# Substitutions in an antibody Fv against ribosomal protein uL29

The target was uL29, a protein of the large subunit of the bacterial ribosome. Its modelled binding site combined an acidic, largely helical stretch near the N-terminus with the end of a later helix and the tail beyond it.

Target sequence: MKNSEILNLTTEEIVDQIAEERTTLSKLKFAHAVSAIENPNRIKYARKAIARLQTELSNRKSADASTEGETATEAQ

Starting Fv: VH: QVQLVQSGAEVKKPGASVKVSCKASGYTFTDLSIHWVRQAPGQGLEWMGYIIPSTGFTKYAQNFQDRVTMTRDTSISTAYMELSRLRSDDTAVYYCARHMDIRRGNEFFAYWGQGTTVTVSS VL: DIVMSQSPSSLSASVGDRVTITCKSSQSLLDSFGRYNLLAWYQQKPGKSPKLLIYWASTRESGVPDRFSGSGSGTDFTLTISSLQPEDFATYYCQQALSGYTFGQGTKLEIK

Co-folded model of the target and the binder:
Amino acid sequence: MKNSEILNLTTEEIVDQIAEERTTLSKLKFAHAVSAIENPNRIKYARKAIARLQTELSNRKSADASTEGETATEAQ
Amino acid sequence: QVQLVQSGAEVKKPGASVKVSCKASGYTFTDLSIHWVRQAPGQGLEWMGYIIPSTGFTKYAQNFQDRVTMTRDTSISTAYMELSRLRSDDTAVYYCARHMDIRRGNEFFAYWGQGTTVTVSS
Amino acid sequence: DIVMSQSPSSLSASVGDRVTITCKSSQSLLDSFGRYNLLAWYQQKPGKSPKLLIYWASTRESGVPDRFSGSGSGTDFTLTISSLQPEDFATYYCQQALSGYTFGQGTKLEIK
């Protein structure tokens, strides 16, 4: 999934995609451990996909928090 | 101009299946999810699920999990919703919908198809 | 599962009246940083698809007349039509988008 496509996902859709990629990664890791015939690059690509999705989710949380971080009370 | 154009009305017997199409234009079809929402006569709106056209990933509402299939054909910018084992209470107008363009507001449906009436008669 | 409750279920009013429709959610719709209420209002006329009126509880969609306004926060939300027009005969739905997509049951507005 391209970064531009990730930017167009809703926050809930990003969460759904992370769950899907984690399931895929778990299946790939199990298949590799059992037979070692799985392509290790598929594991690497799945990890990168999760990282991109998590980065965007974190960016949205940071953007929402920036206005709240200007609140003086107990914001220490 | 974003448009979602749906297939025509369908009349079905109980136990049959129906497949509704939704052709998108005016934007890059693979950029945004397509959602499906139905409305029984005199009733409110009920969300059914969505598809991500670039990957084919789907998520279905619990009530439809075992009967609904959402697919797409990216070559003709068209999404499909198929509902199987139809019952009389599946009589409804079925809509496809797309989110707003604005990133911060993209959780809300700004673009809707015209609706497809599906009648399930005993 | 977030339950959305609208009131009233139906209402009759005259042209020029101020109309208020309420929507309550079973849990707060405020995002985790307290900035946006993830709540929208839709208008649906007979035989037509829904039209987005208000998003983030209070922001009007482009092309929506300024007589439509949304207010509220957390669990309690209000759609107000400040001076009812004949073309406002419709059913109105609220929708939450915090977790899944749940619509209120609708409020049918009839013009006397």

All structures, and every gain, loss or preservation of binding, were computed rather than measured. Binder residues carry H: or L: for the heavy or light chain and are numbered sequentially along each; target residues have no prefix.

In the starting model, H:Ser33 and H:His35 hydrogen-bonded to Glu13, H:Tyr50 hydrogen-bonded to Asp16, and H:Lys59 formed salt bridges with Glu12 and Asp16. CDR-H3 lay against Thr10 and reached Glu56 and Arg60, while CDR-L1 met Lys61, Asp64 and Thr67.

## Round 1: H:Thr30Asn

The H:Thr30Asn variant was compared with the starting design, and its predicted binding was judged equivalent. Both small polar residues only grazed Glu5 from CDR-H1, suggesting a peripheral position. The starting design remained the running best.

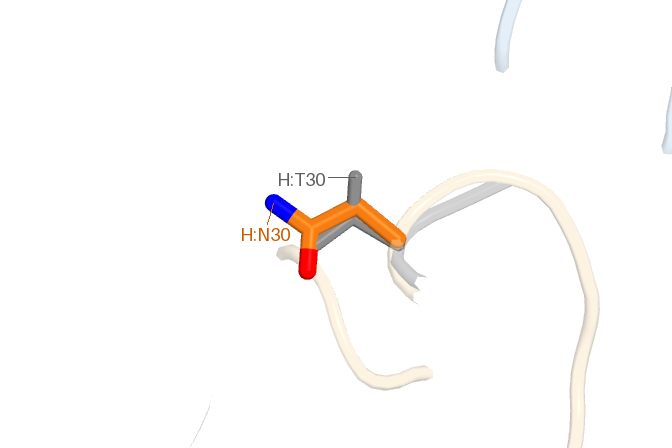
H:Thr30Asn, with the old binder laid onto the new pose, the old side chain gray and the new one orange; target residues, blue in other close-ups, are too distant to appear. The close-ups each come from a single predicted structure, whose polar contacts are dashed; a bond that most other predictions lack is treated as absent in the text.

## Round 2: L:Phe33Val

Carrying L:Phe33Val, the binder was essentially unchanged in predicted binding. The CDR-L1 phenylalanine had rested against Lys61 and Asp64, whereas the shorter valine kept only Lys61. The contact with Asp64 apparently contributed little, and the substitution was not kept.

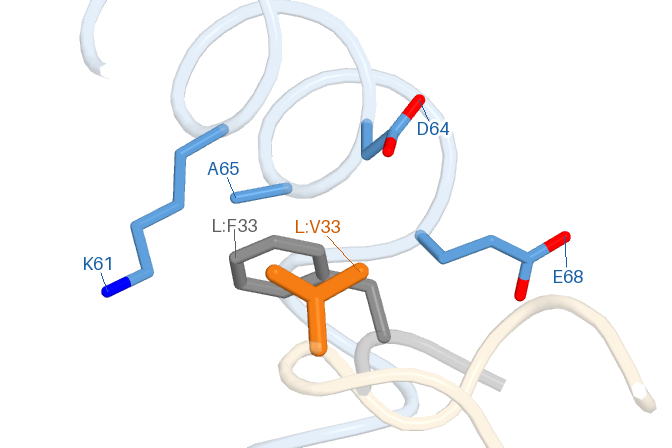
L:Phe33Val with target Lys61, Asp64, Ala65 and Glu68.

## Round 3: H:Glu107Pro

After H:Glu107Pro, computed binding of the target improved. Both residues packed against Thr10. Elsewhere in CDR-H3, H:Arg103 lost its salt bridge to Glu56 but escaped the like charge of Arg60, and H:Asn106 lost a hydrogen bond to the Asn8 backbone. Proline may have helped by removing a negative charge near an acidic surface, or by stiffening the loop with its ring. This variant became the running best.

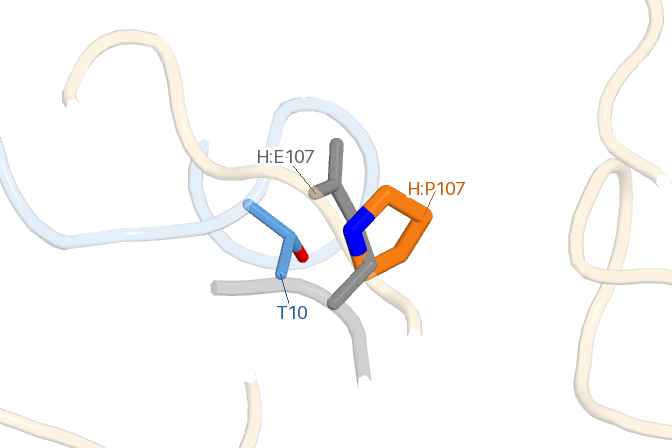
H:Glu107Pro beside target Thr10.

## Round 4: H:Ile102Gly

H:Ile102Gly made predicted binding stronger. The isoleucine had no consistent partner on the target, and glycine only brushed Asn8, so direct contacts did not explain the gain. Glycine can adopt backbone angles unavailable to a branched residue and may have let CDR-H3 settle more easily. The substitution was carried forward.

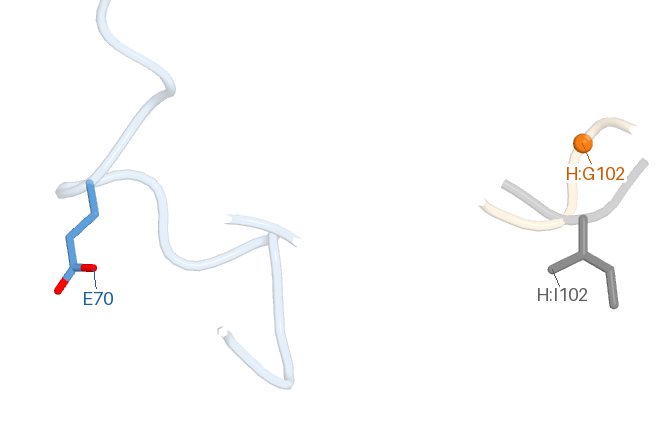
H:Ile102Gly with target Glu70.

## Round 5: H:Leu32Phe + L:Phe33Trp

For the H:Leu32Phe + L:Phe33Trp variant, the predicted affinity improved. Each position kept its partners: Asn8 for H:Phe32, and Arg60 and Lys61 for L:Trp33. H:Ser54 also gained packing against Glu5. Broad aromatic rings can cover an amide or lie along arginine and lysine side chains, which may explain the gain, although neither substitution was tested alone. Both entered the running best.

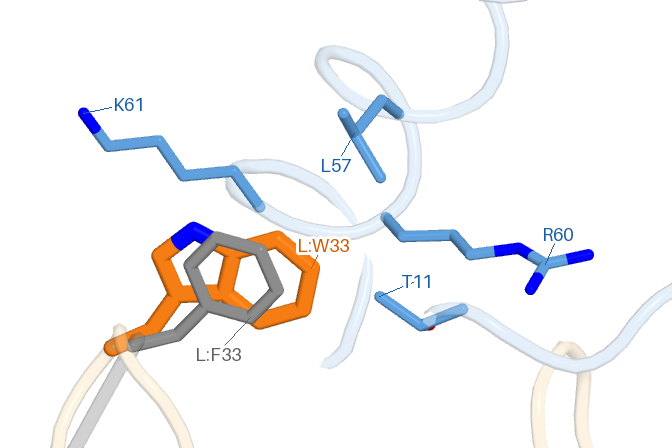
L:Phe33Trp with target Thr11, Leu57, Arg60 and Lys61, the old binder laid onto the new pose.

## Round 6: H:Asp31Thr + H:Pro107His

The H:Asp31Thr + H:Pro107His variant was set against the running best, and its modelled binding was judged worse. Threonine removed a like charge near Glu5 but only skimmed Ser4, Glu5 and Asn8. Histidine lay against Glu12, whereas proline had met Thr10. Despite new contacts elsewhere, H:Ile52 left Met1 and H:Ser54 lost its hydrogen bond to Glu5. Losing the proline was a plausible cause, but the two effects could not be separated. Neither substitution was kept.

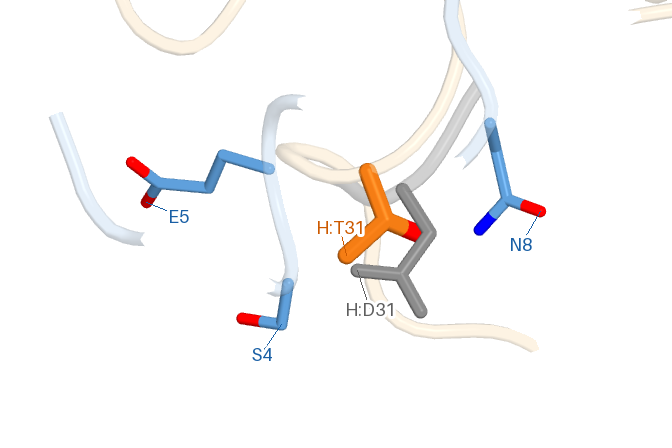
H:Asp31Thr with target Ser4, Glu5 and Asn8.

## Round 7: H:Ser33Glu + L:Ser58Lys

With H:Ser33Glu + L:Ser58Lys, the binder was severely impaired in predicted binding. The complex could not be modelled reliably, leaving the new contacts unknown. H:Ser33 had hydrogen-bonded to Glu13, while L:Ser58 in CDR-L2 had no lasting contact. A longer, negative side chain facing Glu13 could have caused crowding and repulsion, though the lysine's share was unresolved. The pair was discarded.

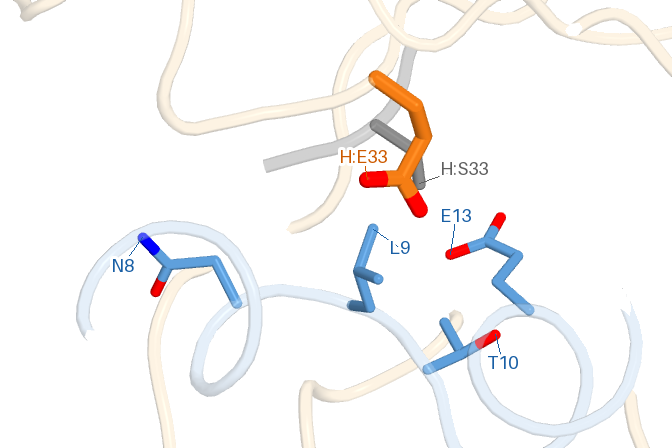
H:Ser33Glu with target Asn8, Leu9, Thr10 and Glu13.

## Round 8: H:His35Arg

Following H:His35Arg, predicted binding deteriorated. The hydrogen bond to Glu13 became a salt bridge, and some contacts formed elsewhere, but H:Ile52 parted from Met1 and the H:Ser54 hydrogen bond to Glu5 disappeared. Arginine's charge suited Glu13, yet its length probably disturbed the surrounding fit. Histidine was retained.

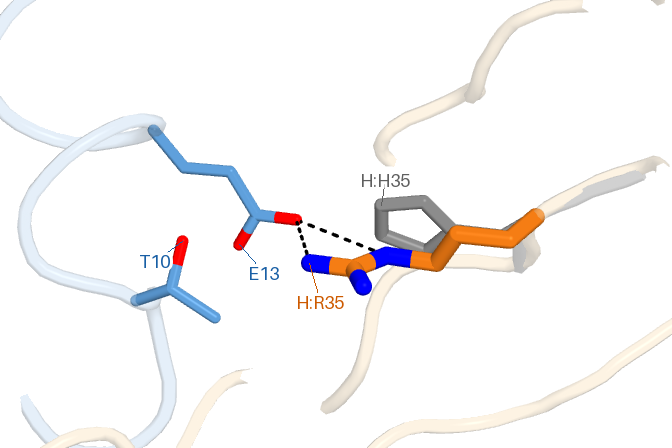
H:His35Arg beside target Thr10 and Glu13.

## Round 9: H:Asp31Gln + L:Tyr36Phe

H:Asp31Gln + L:Tyr36Phe made no appreciable difference to computed binding. Glutamine removed the negative charge near Glu5 and hydrogen-bonded to Ser4 and Asn8. In CDR-L1, phenylalanine kept tyrosine's contact with Asp64 and exchanged Ala72 for Glu68. H:Arg104 gained a salt bridge to Asp64, while H:Ser54 lost packing against Glu5. The new polar bonds may merely have repaid the cost of displacing water. The running best stood.

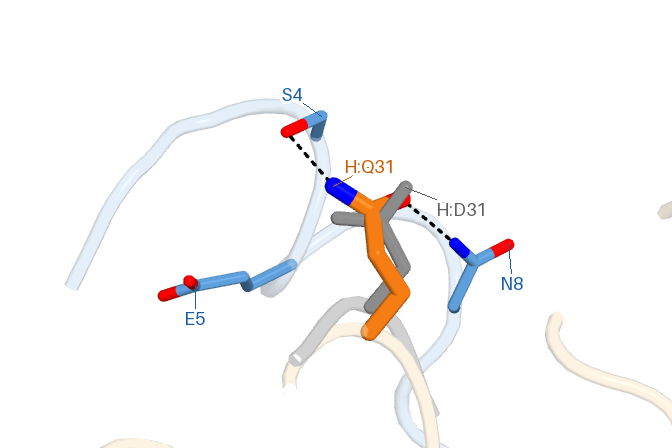
H:Asp31Gln with target Ser4, Glu5 and Asn8.

## Round 10: H:Asp31Lys + H:Asn106Val

For the H:Asp31Lys + H:Asn106Val variant, the expected affinity declined. Lysine reversed the charge near Glu5 but formed no salt bridge, only grazing Ser4, Glu5 and Asn8. Valine, like asparagine, scarcely reached Thr10. H:Thr55 gained contact with Met1, but H:Ser54 again lost its hydrogen bond to Glu5, which may have contributed. Neither substitution could be singled out, and both were dropped.

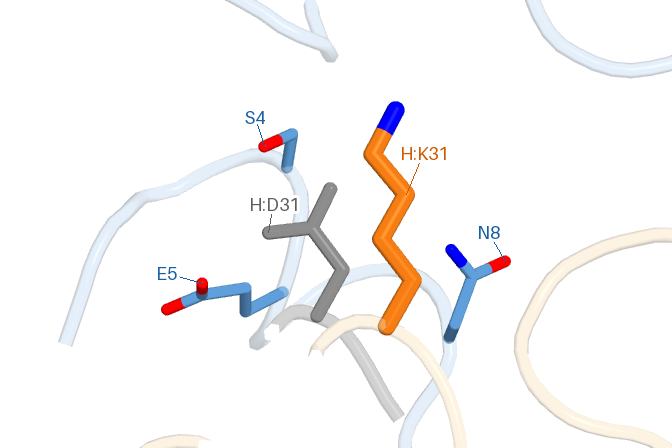
H:Asp31Lys with target Ser4, Glu5 and Asn8.

## Round 11: H:His99Arg

The H:His99Arg variant was compared with the running best, and its predicted binding was judged similar. The CDR-H3 histidine had hydrogen-bonded to the Asn8 backbone and rested on Thr10. Arginine kept that bond and engaged Asn8 further, but the pose shifted and packing against Thr10 was lost. Gains and losses apparently balanced, and histidine stayed.

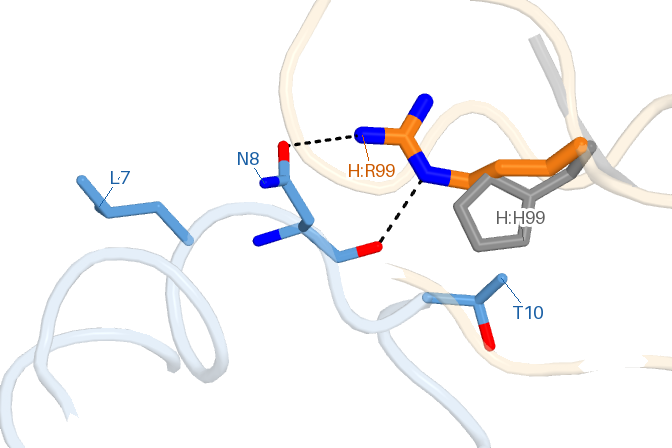
H:His99Arg with target Leu7, Asn8 and Thr10, the old binder laid onto the new pose.

## Round 12: H:Phe32Ile + L:Ser99Ile

Carrying H:Phe32Ile + L:Ser99Ile, the binder roughly matched the running best in modelled binding. H:Ile32 covered Asn8 as phenylalanine had, and L:Ile99 in CDR-L3 touched Glu12 as lightly as serine. A salt bridge to Lys2 and hydrogen bonds to Asn8 appeared elsewhere, while some packing against Leu9 and Glu5 vanished. An aromatic ring over Asn8 thus seemed dispensable in this combination. The pair was not adopted.

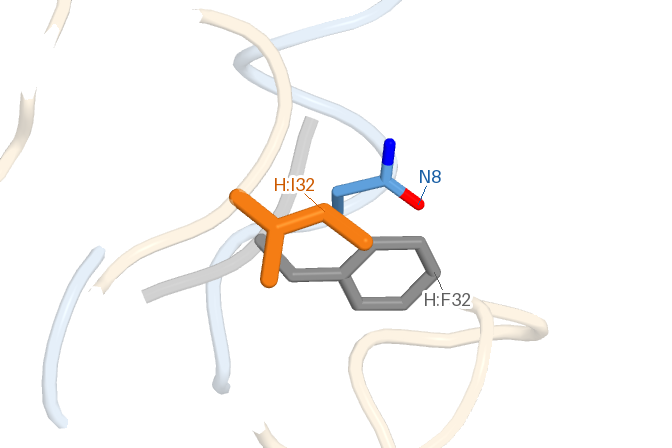
H:Phe32Ile beside target Asn8.

## Round 13: H:Arg104Tyr

After H:Arg104Tyr, predicted binding remained comparable. Tyrosine preserved this CDR-H3 position's packing against Arg60 but gave up the salt bridge to Glu56. That bridge may have been worth little because it also held a positive charge beside Arg60. The running best kept arginine.

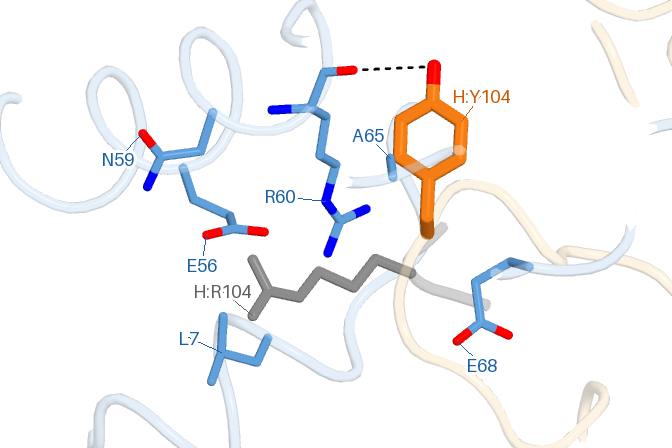
H:Arg104Tyr with target residues including Leu7, Glu56, Asn59 and Arg60.

## Round 14: H:Ser33Arg

H:Ser33Arg made predicted binding far weaker. Arginine replaced serine's hydrogen bond to Glu13 with a salt bridge and also reached Leu9 and the Asn8 backbone. However, the pose shifted, breaking the hydrogen bonds from H:His35 to Glu13 and from H:Tyr50 to Asp16. Long side chains of either charge had now accompanied large losses here, suggesting that small size mattered more than charge. Serine was retained.

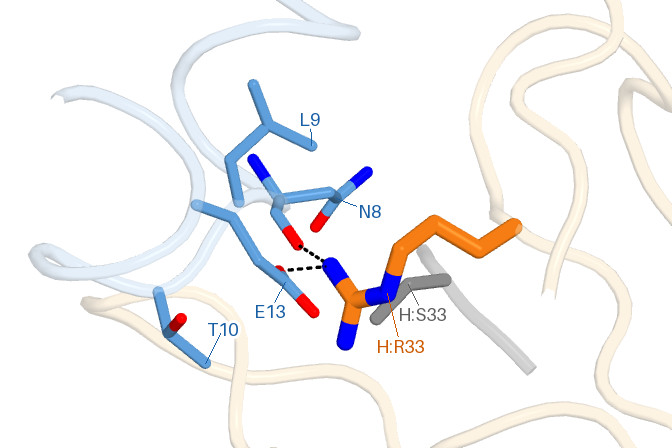
H:Ser33Arg with target Asn8, Leu9, Thr10 and Glu13.

## Round 15: L:Ser58Trp

For the L:Ser58Trp variant, the computed affinity held steady. Neither residue made a persistent contact with the target, although nearby L:Trp56 gained packing against Glu70. The position probably lay too far out for added bulk to matter, and the substitution was not kept.

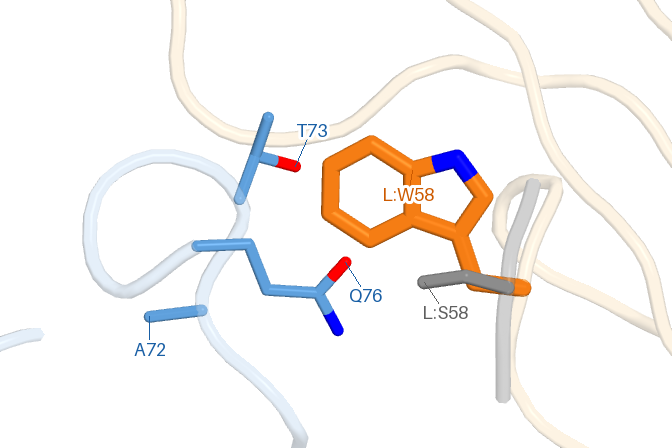
L:Ser58Trp with target Ala72, Thr73 and Gln76.

## The final design

The best design overall came from round 5 and carried H:Leu32Phe + H:Ile102Gly + H:Glu107Pro + L:Phe33Trp. Its predicted binding was far better than that of the start, and its interface was modelled with moderate confidence.

Final Fv: VH: QVQLVQSGAEVKKPGASVKVSCKASGYTFTDFSIHWVRQAPGQGLEWMGYIIPSTGFTKYAQNFQDRVTMTRDTSISTAYMELSRLRSDDTAVYYCARHMDGRRGNPFFAYWGQGTTVTVSS VL: DIVMSQSPSSLSASVGDRVTITCKSSQSLLDSWGRYNLLAWYQQKPGKSPKLLIYWASTRESGVPDRFSGSGSGTDFTLTISSLQPEDFATYYCQQALSGYTFGQGTKLEIK

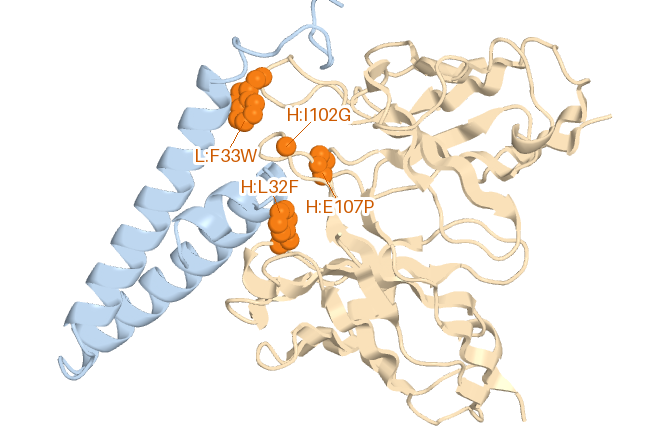
The final complex, with the target pale blue, the binder pale orange and the side chains that differ from the start shown as orange spheres.

## What the target wanted from a binder

The predictions favored a closely fitted polar core on the acidic helix: small H:Ser33 and compact H:His35 bonded to Glu13, H:Tyr50 bonded to Asp16, and positive H:Lys59 paired with Glu12 and Asp16. Hydrophobic H:Ile52 and H:Phe57 packed alongside, and H:Ser54 bonded to Glu5, although none of these CDR-H2 positions was varied.

Around that core, they favored H:Gly102 and H:Pro107 in CDR-H3, with the proline against Thr10. They also favored, as a pair, hydrophobic H:Phe32 over Asn8 and aromatic L:Trp33 against Arg60 and Lys61.

Substitutions at the periphery mostly offered little, and no variant that removed the charge of H:Asp31 came out ahead. The clearest things to avoid were long, charged replacements for H:Ser33 or H:His35, where even a new salt bridge to Glu13 came with weaker predicted binding.